Substitutions in a minibinder against a helix-turn-helix transcriptional regulator

The target was a helix-turn-helix transcriptional regulator from Hydrogenophaga, or possibly one domain of it.

Target sequence: MSTSYLEKFHLLPDETFVPVKVFPLMAGIAVSTAWRRAKLEPDFPKPVRLGQRCTRFRLGDIRRFLAEREARCGAS

Starting binder sequence: MSPELRERIERIVSSLSEQMRRGVMIMGELLARKGYSADIILLHAEVQVEMAKEDPEGNENFHAEIHRRAVAQQ

This is the structural model for those sequences.
């Protein structure tokens, strides 16, 4: 699977909508785990429903989650 | 946004369906209004083409919804 556009995500605006599979790849967790935690955890990024068959994450929400996780695990 | 930037985006997305091209243009105008540079807006358009290659149906539905929401905000 090509992940070349994942490298470009560091340059993209927070307003970018990305497929739900992108978040687990960026976070290093299984897709099923990401979906389950998104339903159960209030601070986990929530996918945005963009119609009946289109669910995406906002890239800014992914960034905020990863930054908050890094602060908990590495900086404090 | 400038006519030159719009034309460059149109060239980048020329292989996409009309619906996808329209959605990418709407997002480009949003990003320009928010003050993003032309380079970032063009990169965003290039990434939309790459996403369309991996999931054409999902990207078609996404851009249809972007258009619907843009119209609803008028």

All structures and outcomes below were computed, so statements about binding describe predicted interface quality, untested by experiment.

1. I66K was predicted to leave the stability of the complex essentially unchanged. Binder I66 had made no consistent contact, whereas the lysine lay against target W35 as the binder settled into a different position. Binder M27 and Q48 reached target F17, but binder F62 lost target F17 and L50. These gains and losses may have cancelled, and the starting design remained the incumbent.

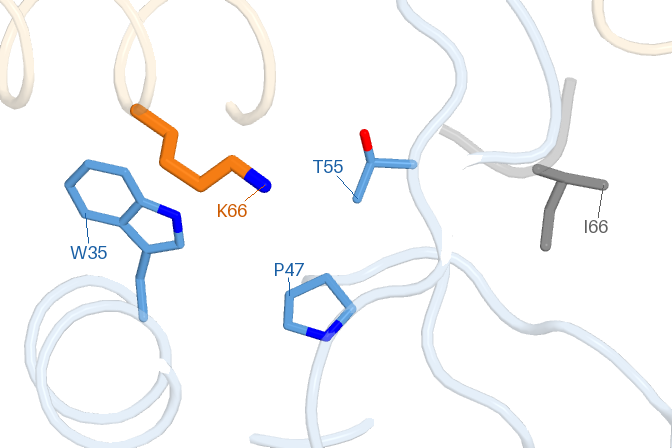
I66K near target W35, P47 and T55, with the old binder overlaid on the new pose; in all close-ups the old side chain is gray, the new one orange and target residues blue. Each close-up shows one of several predicted models, with close polar atoms joined by dashes; a bond that most other predictions lack is treated as absent in the text.

2. E65Q was predicted to stabilize the complex. In the binder's fifth helix, the glutamate had touched only target L50, while the glutamine also reached target G51 and C54. A neutral amide is easier to shield from water than a carboxylate, which may have suited this uncharged patch. Binder E54 also gained contact with target M1. This design became the incumbent.

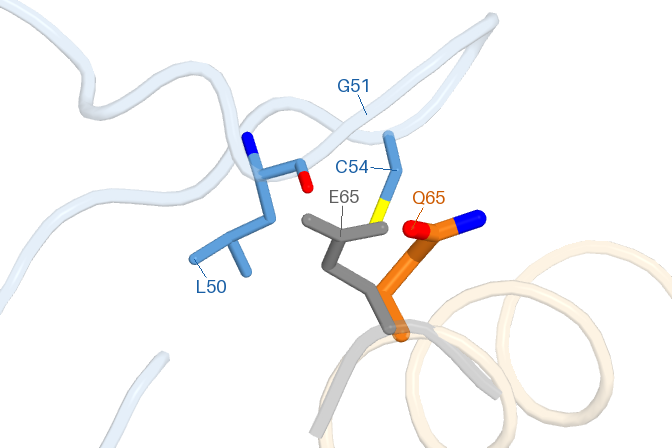
E65Q beside target L50, G51 and C54.

3. With R69E, the complex was predicted to be destabilized. The binder's long arginine had rested against target L50, which the shorter glutamate only grazed, and binder E54 lost target M1. Reduced cover of the leucine was a plausible cause, although the charge had also been reversed. R69 was retained.

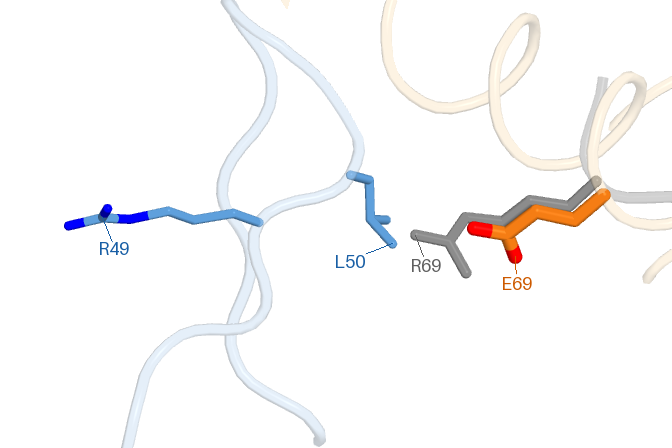
R69E with target R49 and L50.

4. The prediction for G58D was a more stable complex. In the binder's fourth helix, glycine had offered target R56 a backbone hydrogen bond, whereas aspartate formed a salt bridge with it. Binder D55 also paired with target K21, and binder L30 met target E15. The new charge pairs probably helped, and D58 entered the incumbent.

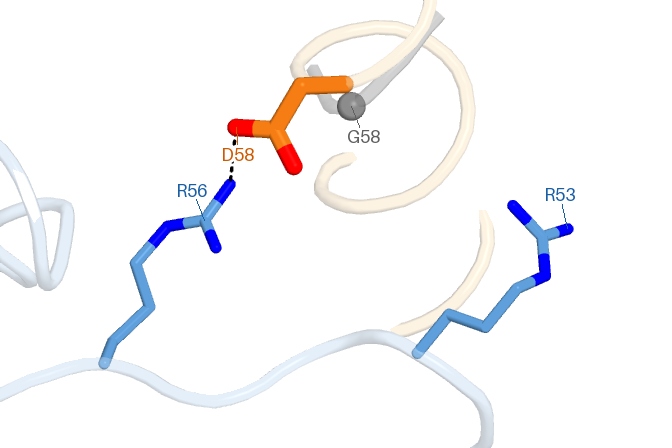
G58D with target R53 and R56.

5. M51A/E54D/D55S was predicted to destabilize the complex greatly. Binder M51 had spanned target Y5 and P19; alanine kept only Y5, though its backbone hydrogen-bonded to target K21. Shortening binder E54 removed its contact with Y5, and serine could not sustain the salt bridge from binder D55 to K21. The binder also moved, with L30 and Y36 losing target E15. Trimming neighbouring side chains together probably cost too much reach, but no single substitution could be blamed. None was kept.

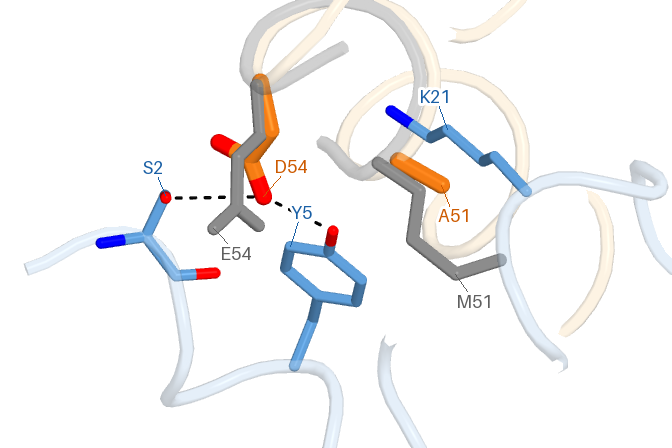
E54D and M51A near target S2, Y5 and K21, with the old binder overlaid on the new pose.

6. For L31W/E50L/D55E, a large destabilization was predicted. The tryptophan extended the contact of binder position 31 from target P13 to E15 and T16. However, binder L50 could not form the glutamate's salt bridge with target K8, and binder E55 touched target K21 without the former salt bridge, hydrogen-bonding to target Y5 instead. The binder repositioned, and its L30 and Y36 lost target E15. Added bulk may have displaced it, but the individual effects were not separable. The incumbent stood.

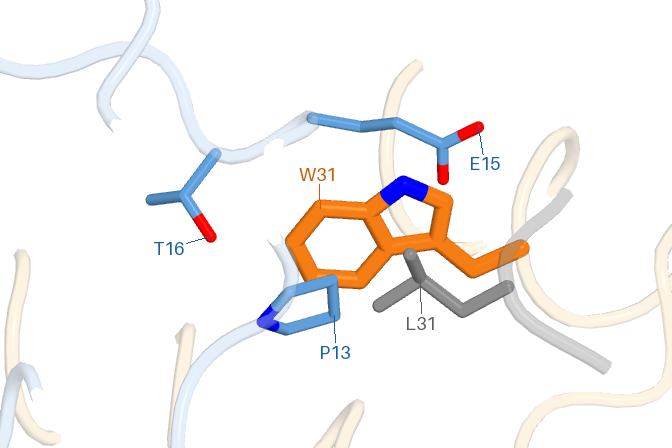
L31W against target P13, E15 and T16.

7. H63N/Q65E/I66K was predicted to stabilize the complex. Binder loop residue 63, previously without a lasting contact, now made a backbone-to-backbone hydrogen bond with L50 in a target strand. Binder residue 66 moved from target F17 to L50 and G51, while the restored glutamate at binder position 65 left the interface. The backbone pairing may have anchored this segment, although no trial isolated H63N. The outcome also showed that a substitution neutral on its own, and the reversal of an earlier gain, could belong to a favorable combination. All three were carried forward.

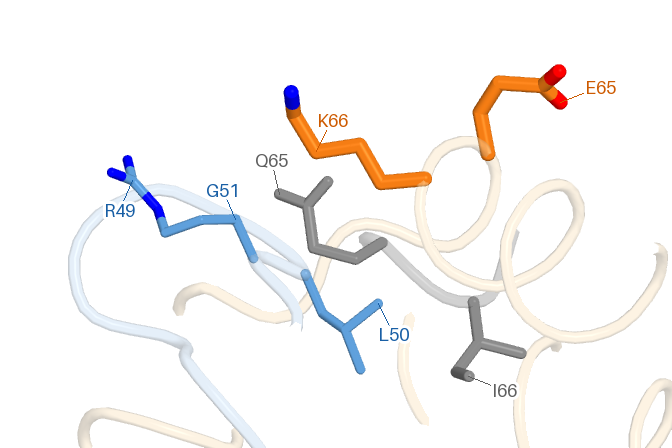
I66K and Q65E near target R49, L50 and G51, with the old binder overlaid on the new pose.

8. V47I/F62M/H67M/A70L gave a predicted destabilization. Binder I47 added target Y5 to the valine's contacts with K8, F9 and L12, and binder L70 reached beyond target F17 to V48 and L50. Binder M67 kept the histidine's partners, but binder M62 lost the phenylalanine's contact with target R56. Elsewhere, the salt bridge from binder E50 to target K8 and the hydrogen bond from binder Q74 to the backbone of target E15 disappeared. The extra hydrophobic contact apparently did not offset these losses, and the set was discarded.

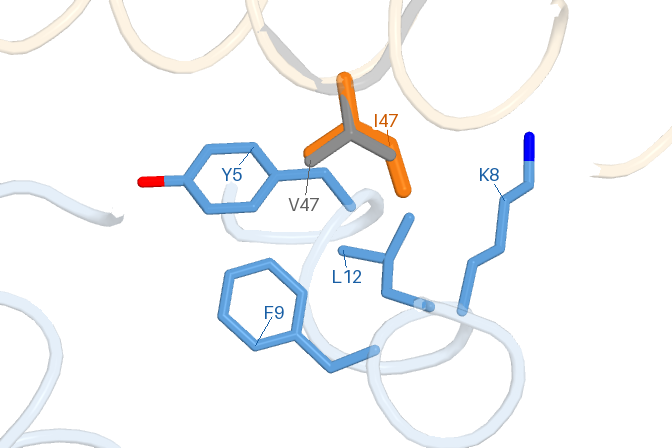
V47I among target Y5, K8, F9 and L12.

9. Stabilization was predicted for S14P/H44Y/M51Q/D58A. Binder position 14 stayed outside the interface, and binder Y44 lay against target T16, as the histidine had. Binder Q51 kept target Y5 and P19 but gave up F9 and V18. Binder A58 exchanged contact with target P19 and the R56 salt bridge for contact with target C54, while binder N61 gained a hydrogen bond to the backbone of target Q52. With so much relinquished, the contacts did not readily explain the improvement, and no one substitution could take the credit. The combination became the incumbent.

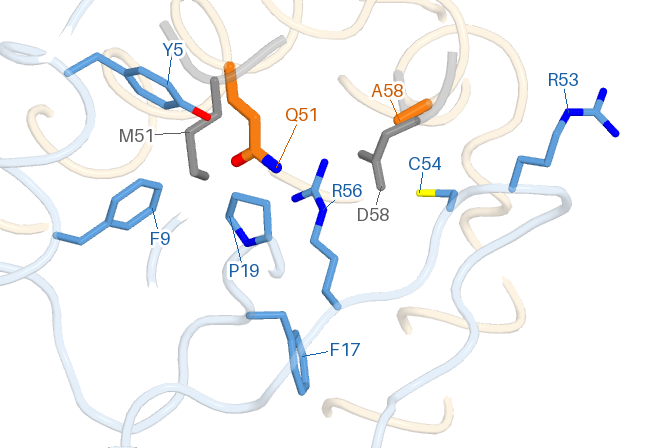
M51Q and D58A with target Y5, F9, F17, P19, R53, C54 and R56.

10. Q74N was predicted to destabilize the complex. At the binder's C terminus, asparagine preserved the hydrogen bonds to target R58 and the backbone of target E15, but no longer nestled against R58. Binder L31 also lost E15. The extra methylene of glutamine probably allowed closer packing alongside the same hydrogen bonds, and Q74 stayed.

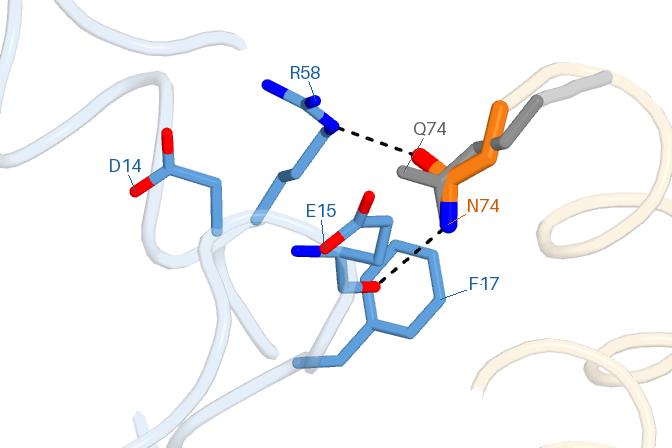
Q74N with target D14, E15, F17 and R58.

11. K66R neither stabilized nor destabilized the predicted complex appreciably. Both binder side chains leaned on target L50, and binder E50 lost some contact with target K8. Lysine and arginine each have a long aliphatic stem, which presumably served equally well against the leucine. The incumbent kept K66.

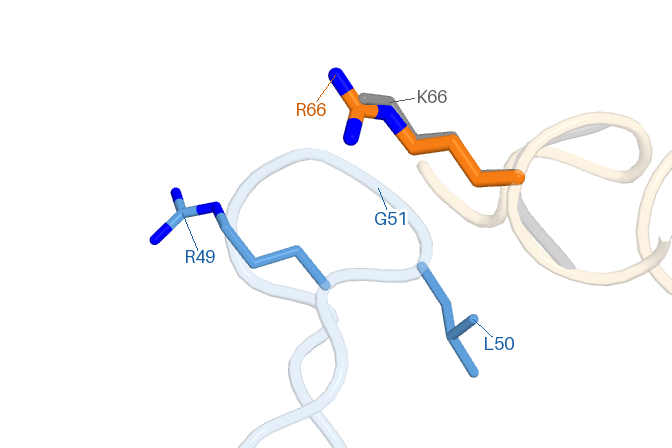
K66R beside target R49, L50 and G51.

12. M27I was predicted to destabilize the complex severely. From the binder's second helix, methionine had stretched across target E15, T16 and F17; isoleucine lost F17 and only brushed the other two. Binder E50 also lost target Y5. Both side chains are hydrophobic, so shape was the likely difference: the shorter, beta-branched isoleucine could not follow the target loop as a flexible methionine could. M27 was retained.

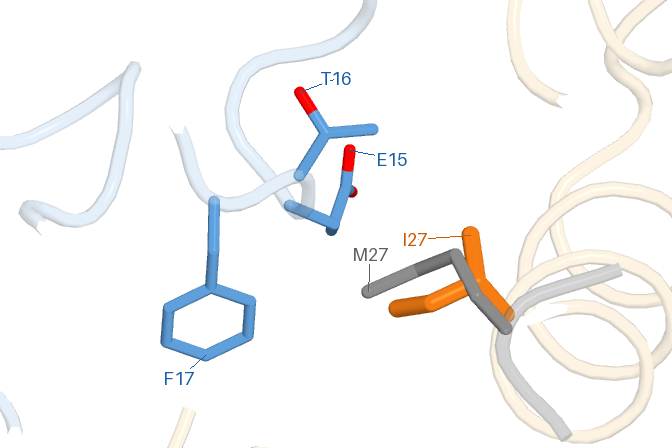
M27I facing target E15, T16 and F17.

13. L30F left the predicted stability about the same. The phenylalanine touched target E15, as the leucine had, while binder M27 and L31 lost their contacts with that residue. The larger ring seemed to redistribute the packing around E15 without improving it. The substitution was not adopted.

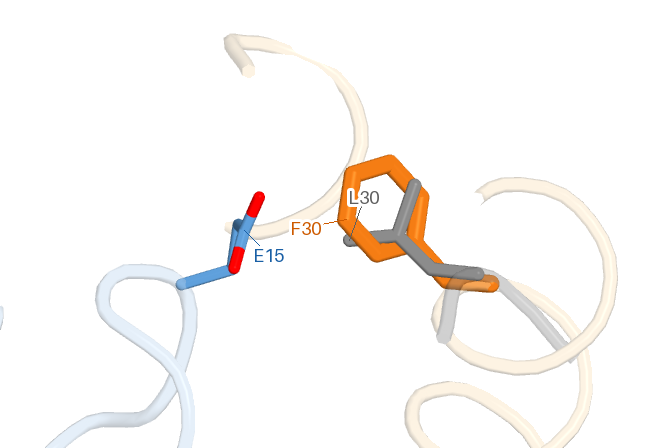
L30F next to target E15.

14. With Y44Q, the predicted complex was strongly destabilized. In the binder's third helix, tyrosine had rested against target T16, whereas glutamine made only glancing contact with T16 and L12. Binder F62 also lost target C54. Since histidine had likewise reached T16, a flat aromatic ring probably supplied a surface that the flexible amide could not. Y44 remained.

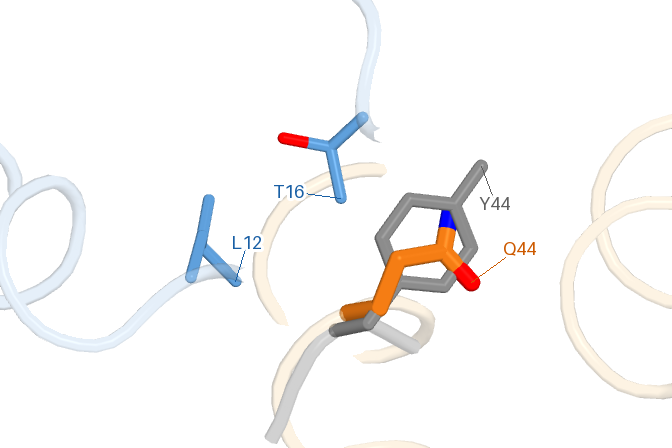
Y44Q near target L12 and T16.

15. A58Q was predicted to cause a large loss of stability. Glutamine touched target C54 just as alanine had. Binder Q51 gained interactions with target F9 and R56, and binder D55 with target K21, while binder L31 lost target E15. These contacts did not account for so large a penalty. Glycine, aspartate and alanine had all been accommodated here, so the longer side chain may have crowded the site. The incumbent was unchanged.

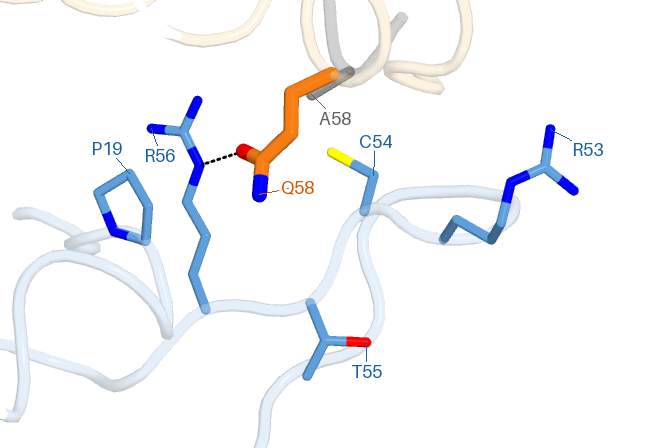
A58Q among target P19, R53, C54, T55 and R56.

16. For E50G, no appreciable change in stability was predicted. The binder's glutamate had lain against target Y5 and K8 and formed a salt bridge with K8; glycine kept only a faint contact with Y5. The salt bridge therefore seemed dispensable in this design, perhaps because pairing the charges scarcely repaid their removal from water. The incumbent kept E50.

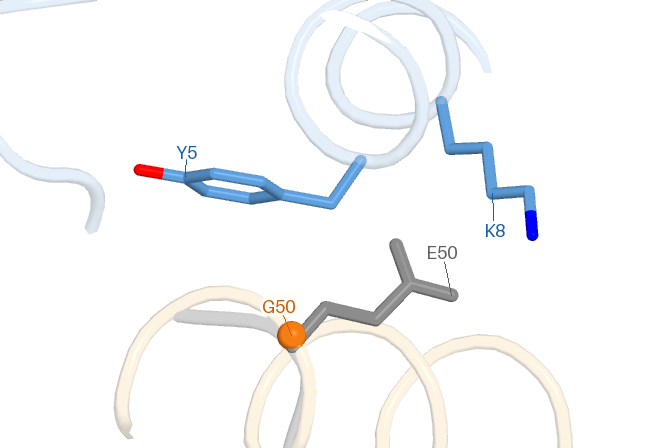
E50G with target Y5 and K8.

The best design overall came from trial 9. It carried S14P/H44Y/M51Q/G58A/H63N/I66K relative to the start and was predicted, with a confidently modelled interface, to form a much more stable complex.

Final binder sequence: MSPELRERIERIVPSLSEQMRRGVMIMGELLARKGYSADIILLYAEVQVEQAKEDPEANENFNAEKHRRAVAQQ

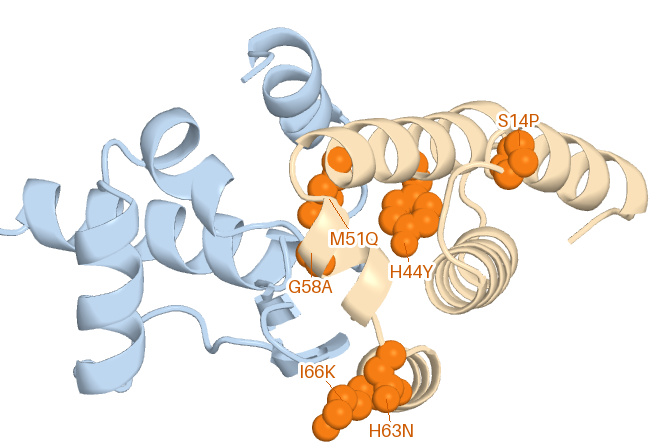
The whole final complex, with the target in pale blue, the binder in pale orange and side chains that differ from the start as orange spheres.

Taken together, the predictions favored close coverage of the target loop from P13 to F17. The clearest requirements were a long, flexible hydrophobic side chain at binder position 27 and an aromatic ring at 44. Binder L30, L31, K34 and Y36 surrounded target E15, and glutamine was preferred to asparagine at 74, where it bridged target E15 and R58. Along the target's first helix, binder V47, Q51 and E54 supplied contacts, while the salt bridge from binder E50 appeared optional.

Around target L50 and C54, the predictions favored a short side chain at binder position 58 and accepted either lysine or arginine at 66. The best design also kept phenylalanine at binder position 62 and a backbone hydrogen bond from 63, though neither was tested alone. Predicted stability suffered with isoleucine at binder position 27, glutamine at 44 or 58, glutamate at 69, and the joint shortening of 51, 54 and 55. Added hydrophobic bulk brought no predicted gain at binder position 30, or in the combinations that enlarged 31, 47 and 70.